Student: The target is osmotically inducible protein C from Mycobacteriaceae: MTELWVERTGVRRYTGRSTRGAEVLIGSEDVEGVFTPGELMKIALAACSGMSSDQPLRRRLGDDYAATIRVSGAADREQERYPLLEEKLEVDLSGLSEQDRERLLIVVERATDQVCTVGRTLKSGTDVRFGVDERS

The starting nanobody is: EVQLVESGGGLVQPGGSLRLSCAASGFSISIYWMAWFRQAPGKEREFVAESLLGGFVDYGASVVGRFTMSRDDSKNTVYLQMNSLRAEDTAVYYCAAVHPDLDGPYEEYWGQGTLVTVSS

Backbone model:
């Protein structure tokens, strides 16, 4: 089972880690080369959507298709949350007939809704519990 | 042991119908995307149909309107009803299964195929 944690590495600086050896640098938006926590949430959503739609896209476009998912959403500073996140899949569908394009868009939406746990979690909300373990 | 076994292939005249079956063992299809592919002699493998969970089926452009894929999770089996068959439908038909969950290892299984020949 993969374990996840973040280690404090400086003032408002953390490194995320996993037991599979993955790392991510986290910090304030003025620091080059790191993601803020909010940016990581958006990146996770975009990547989840891309991975969830990958199979339908490969079926039509082949294994070598190119795609970019843009993700955005401004914080509501009074509520300290992101009330709206928007994603846009950029992919070249010009080689498909109109009917194939329309069908592909439907299956991409269905696959993403069915598979993307990050998106489903954000749409429904989830319980979050925070505890302090005071180690000596 | 994971296995997918296709059956129901054979010789059929143009305009005819055939129904293919794919019986799965070693896993439950209820949590897998199930698919049909085909490969004609000298050609690359072609996507035919894919059943997502919950009954939605995506079809390849060359078969939409003529082929119908269905699944029976209680029998651990998927089907491909092929109507209005044409000579270009002649191919070995393969069943495949993909676990769609992104939080685990990628799992993809293939059957050995069943031959469909459409000839007058």

How does it sit?

Tutor: Every structure and effect here is a computed prediction, not a measurement. Numbering is sequential along each chain, with no antibody scheme. The nanobody lies across a helical surface, its Trp33 resting on target Gln55, Ala111 and Val115. CDR2 covers target Val107 and Arg110 and forms salt bridges to target Arg59 and Arg60, while CDR3 reaches target Met51 and Thr117.

Student: Does isoleucine in place of the binder's Leu53 leave the target bound more firmly?

Tutor: Yes, more firmly, by prediction. Both residues lie against target Gln114 and hydrogen-bond to it through the CDR2 backbone, so the contacts don't explain the gain. This variant becomes the parent sequence, on which the next replacement is made.

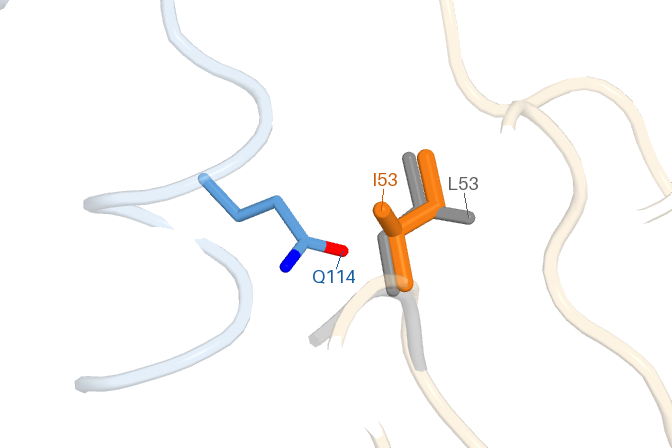
Isoleucine (orange) in place of Leu53 (gray), with target Gln114 in blue. These views use one predicted model apiece and draw its polar contacts as dashes; the text goes by what most predictions agree on, which may be fewer bonds.

Student: Is isoleucine in place of Leu52 expected to enhance or reduce affinity?

Tutor: It is expected to reduce it greatly. This CDR2 leucine touches target Arg110 and Ala111. Isoleucine keeps only Arg110, and binder Val64 loses target Arg103. Branching nearer the backbone may fit poorly here.

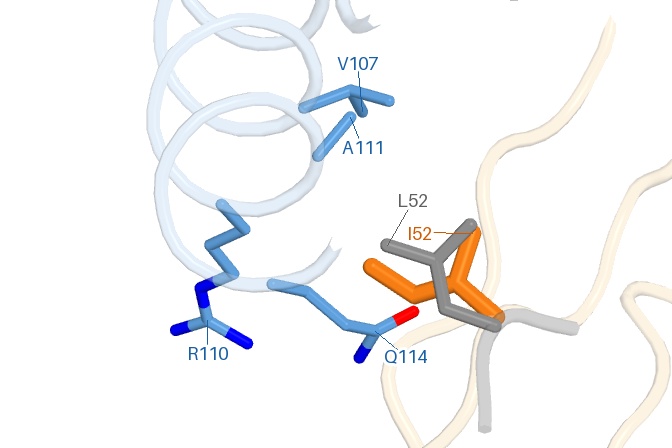
Isoleucine in place of Leu52, with target Val107, Arg110, Ala111 and Gln114.

Student: Would arginine in place of Tyr59 make a stronger or weaker binder?

Tutor: Weaker, as modelled. The backbone hydrogen bond from CDR2 to target Arg60 survives, but the new positive charge sits near target Arg103, which may be unfavorable in this parent sequence.

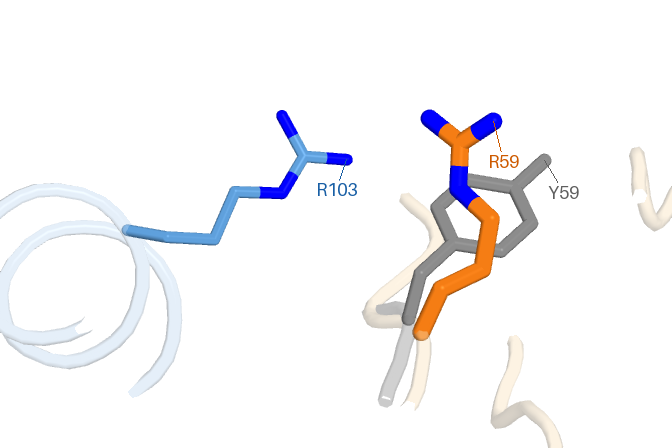
Arginine in place of Tyr59, with target Arg103.

Student: With isoleucine in place of Asp103, is binding tighter or looser?

Tutor: Looser, the prediction says. This CDR3 aspartate hydrogen-bonds to target Thr117, whereas isoleucine can only lean on it. Binder Leu52 gains contact with target Val107, apparently without compensating.

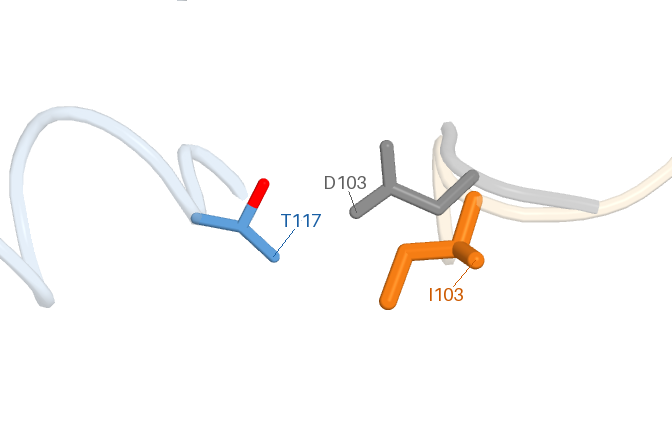
Isoleucine in place of Asp103, with target Thr117.

Student: Predict what glutamate in place of Asp103 does to target engagement.

Tutor: No real change is predicted, so aspartate stays. Glutamate only grazes target Thr117, so that hydrogen bond seems dispensable. Given the isoleucine result, polarity or negative charge may be what matters.

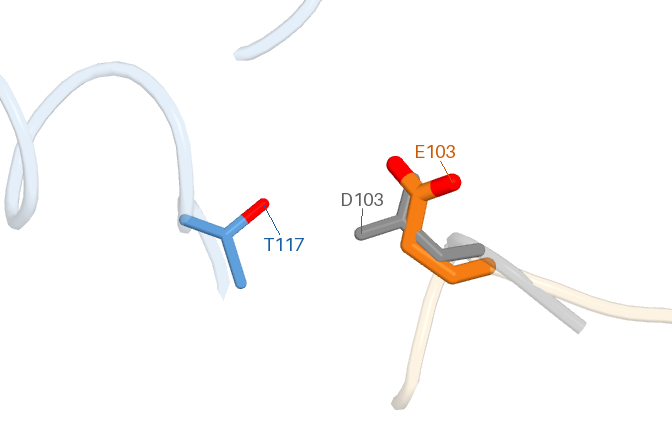
Glutamate in place of Asp103, with target Thr117.

Student: Hypothetically, would serine in place of Leu102 make this nanobody worse at binding the target, or better?

Tutor: Worse, as computed. This CDR3 leucine nestles against target Cys48, Met51 and Val115. Small, polar serine hardly reaches them, probably leaving a hydrophobic patch uncovered. Binder Asp103 also loses its hydrogen bond to target Thr117.

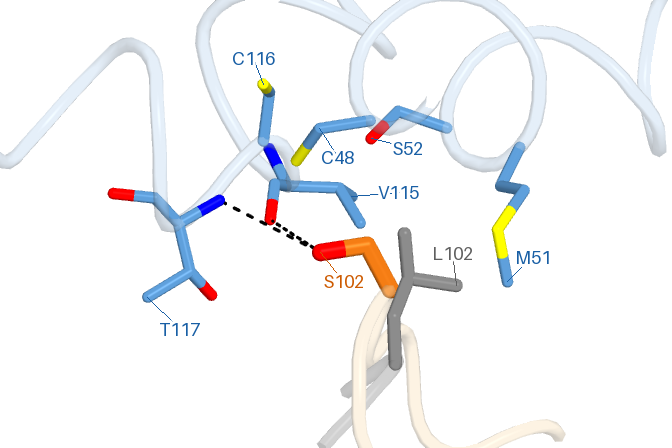
Serine in place of Leu102, with target Cys48, Met51, Val115 and their neighbors.

Student: Does leucine in place of Phe56 hold the target more firmly than the parent sequence does?

Tutor: Yes, a firmer hold is predicted, and this becomes the parent sequence. Either CDR2 side chain meets target Ile106, Val107 and Arg110. Binder Phe47, Glu50 and Leu52 now gain packing against target Arg60, Arg59 and Val107 respectively, though binder Val64 leaves target Arg103. The smaller residue may let its neighbors settle closer.

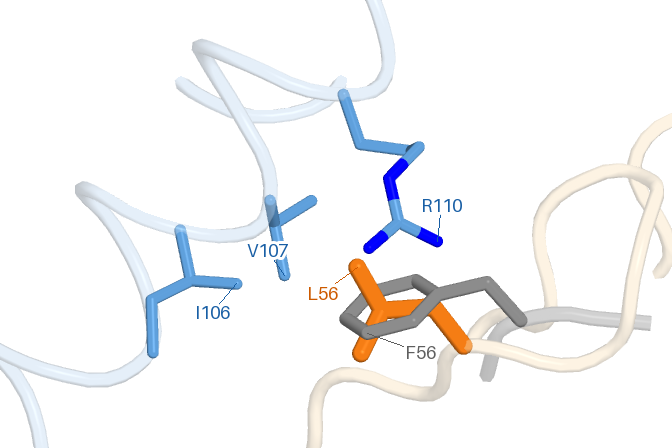
Leucine in place of Phe56, with target Ile106, Val107 and Arg110.

Student: Is tyrosine in place of Glu50 affinity-enhancing or affinity-reducing?

Tutor: It is expected to be sharply reducing. This CDR2 glutamate hydrogen-bonds to target Gln55 and forms a salt bridge with target Arg59. Bulky, neutral tyrosine does neither, which likely explains the drop, and only brushes target Gln55 and Pro56. Binder Leu56 and Val57 also lose contacts with target Ile106 and Arg103.

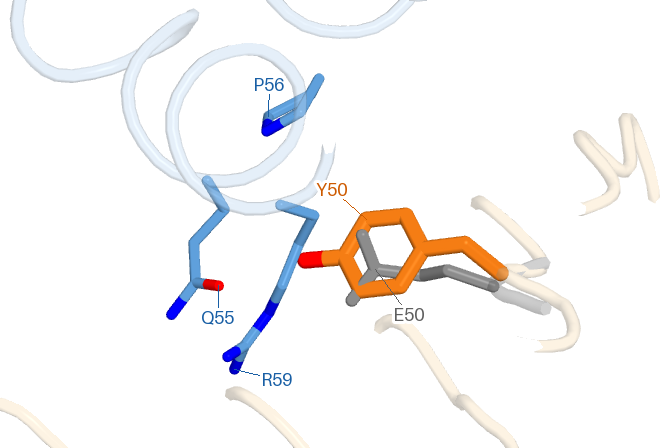
Tyrosine in place of Glu50, with target Gln55, Pro56 and Arg59.

Student: On the current parent sequence, would you call arginine in place of Tyr59 stronger or weaker?

Tutor: Neither; predicted binding is comparable, and tyrosine stays. Again the backbone bond to target Arg60 persists and the charge approaches target Arg103. Any penalty seems to depend on context, in a way these contacts don't reveal.

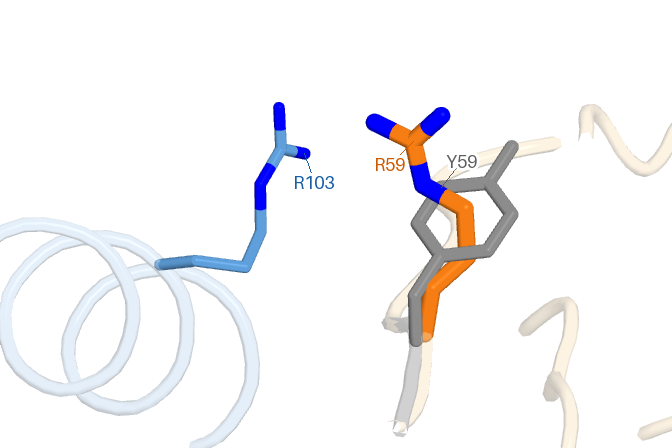
Arginine in place of Tyr59, with target Arg103.

Student: Does the variant with aspartate in place of Leu52 bind more tightly or more loosely?

Tutor: Far more loosely, by prediction. Leucine's packing against target Val107, Arg110 and Ala111 gives way to a salt bridge with Arg110 and a hydrogen bond to target Gln114, and binder Gly54 also bonds to Arg110. But binder Trp33 and Ile53 lose their bonds to Gln114, and Trp33 slips off target Val115. The new polar contacts seem a poor trade for the hydrophobic fit.

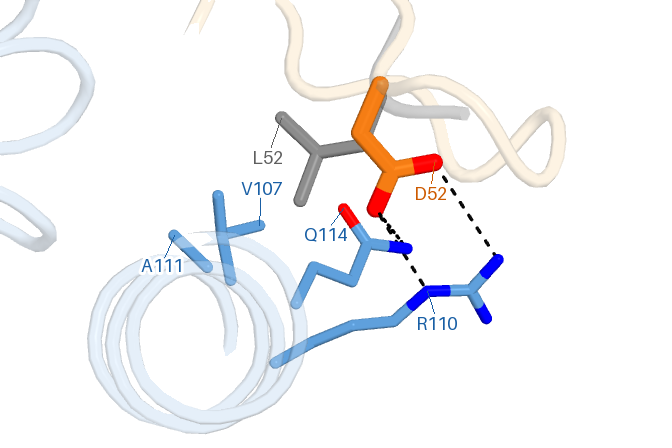
Aspartate in place of Leu52, with target Val107, Arg110, Ala111 and Gln114.

Student: What does leucine in place of Trp33 mean for engagement?

Tutor: Much weaker engagement is predicted. This CDR1 tryptophan spans target Gln55, Pro56, Ala111 and Val115 and hydrogen-bonds to target Gln114. Leucine lacks both the broad ring and its hydrogen-bond donor, a plausible cause, but the variant cannot be placed reliably enough to describe its contacts.

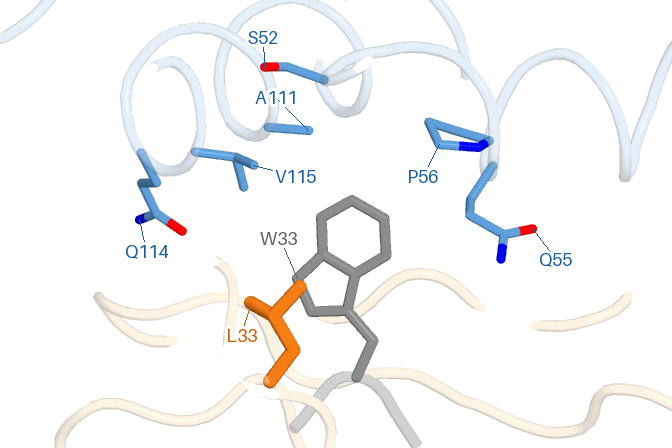
Leucine in place of Trp33, with target Gln55, Pro56, Ala111, Gln114 and Val115.

Student: With threonine in place of Val98, would the nanobody be worse at holding its target, or better?

Tutor: Better, as modelled, and the replacement joins the parent sequence. Both of these CDR3 residues rest against target Gln55. A hydroxyl on a similar shape may suit that polar neighbor, though no new hydrogen bond to the target appears.

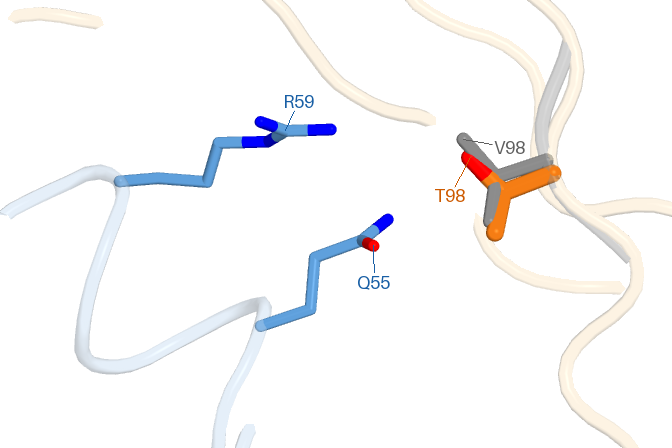
Threonine in place of Val98, with target Gln55 and Arg59.

Student: Is the target held more firmly with alanine in place of Val57?

Tutor: No, about as firmly in the prediction, so valine remains. The backbone bond from this CDR2 position to target Arg103 goes, and alanine only skims target Arg103 and Val107. That bond appears to contribute little.

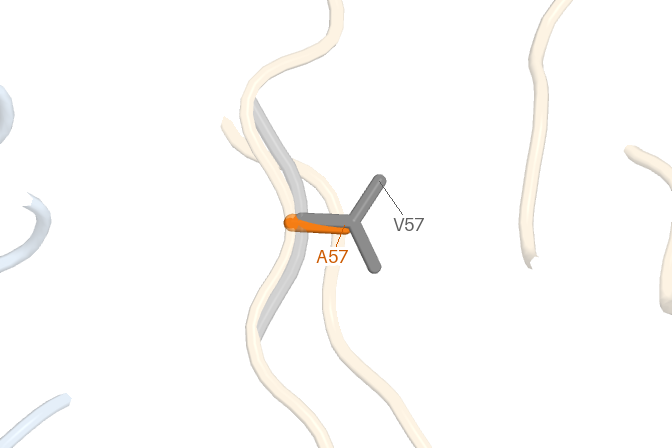
Alanine in place of Val57, with no target residue near enough to draw.

Student: Should alanine in place of Asp58 enhance or reduce affinity?

Tutor: A reduction is expected. This CDR2 aspartate touches target Arg60, Arg103 and Val107, forming a salt bridge with Arg60. Alanine retains only Val107, and binder Val57 loses its bond to Arg103. The missing charge pair is the likelier cause.

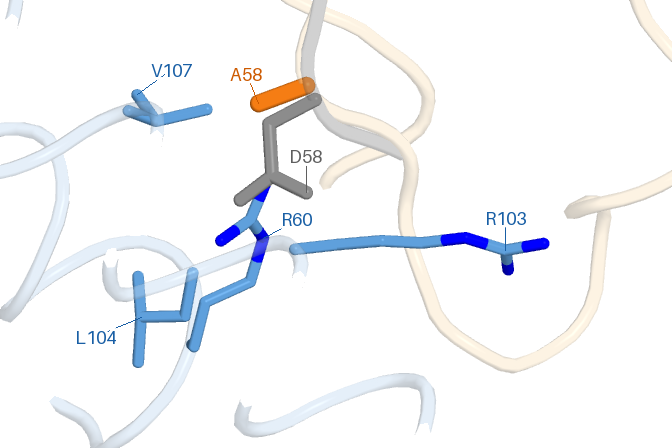
Alanine in place of Asp58, with target Arg60, Arg103, Leu104 and Val107.

Student: And does tryptophan in place of Asp58 give a stronger or weaker binder?

Tutor: Much weaker, as computed. The ring reaches target Pro56, Arg59, Arg60, Leu104 and Val107, but the salt bridge is gone. Binder Phe47, Glu50 and Leu56 all lose packing contacts, suggesting that the bulk disturbs the surrounding fit.

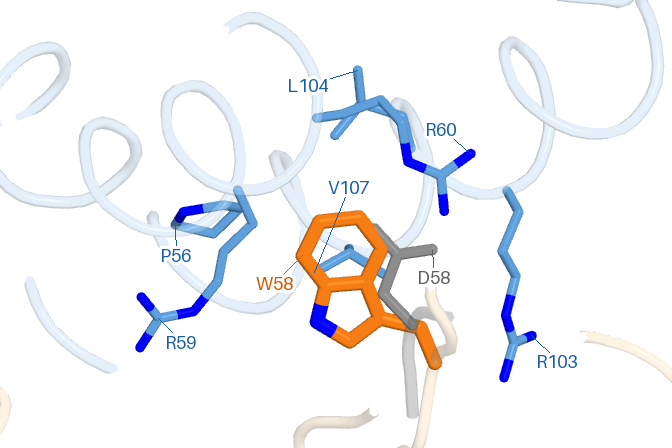
Tryptophan in place of Asp58, with target Pro56, Arg59, Arg60, Arg103, Leu104 and Val107.

Student: Does threonine in place of Ser28 tighten or loosen binding?

Tutor: Neither; it is predicted to bind about as well, and serine stays. Neither residue at this CDR1 position makes lasting contact with the target.

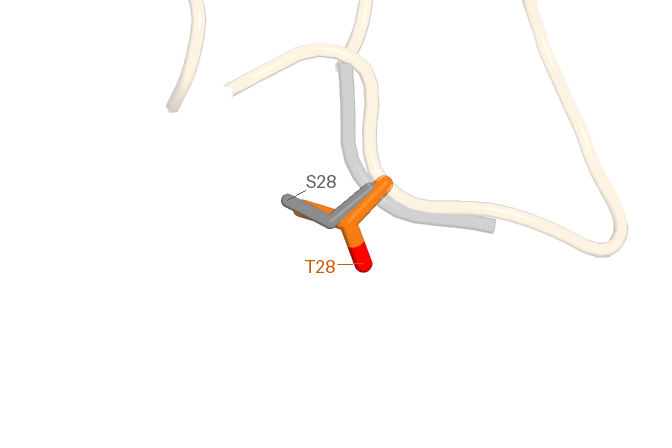
Threonine in place of Ser28, with no target residue near enough to draw.

Student: Which design comes out best?

Tutor: The one carrying Ile53, Leu56 and Thr98. Its interface is modelled confidently, and it is predicted to bind far better than the start: EVQLVESGGGLVQPGGSLRLSCAASGFSISIYWMAWFRQAPGKEREFVAESLIGGLVDYGASVVGRFTMSRDDSKNTVYLQMNSLRAEDTAVYYCAATHPDLDGPYEEYWGQGTLVTVSS

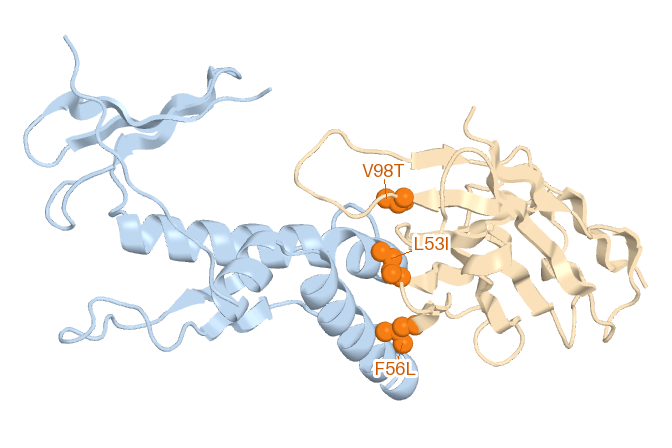
The final complex, with the target pale blue, the binder pale orange and the changed side chains as orange spheres.

Student: What does this target want from a binder?

Tutor: The predictions favor a closely fitted hydrophobic center with acidic residues alongside. On the binder, that means tryptophan at 33 to span the helices, leucine at 52 against target Val107, Arg110 and Ala111, and leucine at 102 over target Met51 and Val115. Binder Glu50 and Asp58 supply the partners for target Arg59 and Arg60, and either acidic residue serves at binder position 103.

The predicted gains come from conservative replacements: isoleucine at 53, leucine at 56 and threonine at 98. Similarity is no guarantee, however, since isoleucine at 52 fares very poorly, as does aspartate. The predictions also argue against swapping the salt-bridging acids for bulky aromatics, shrinking binder residues 33, 58 or 102, and making 103 hydrophobic.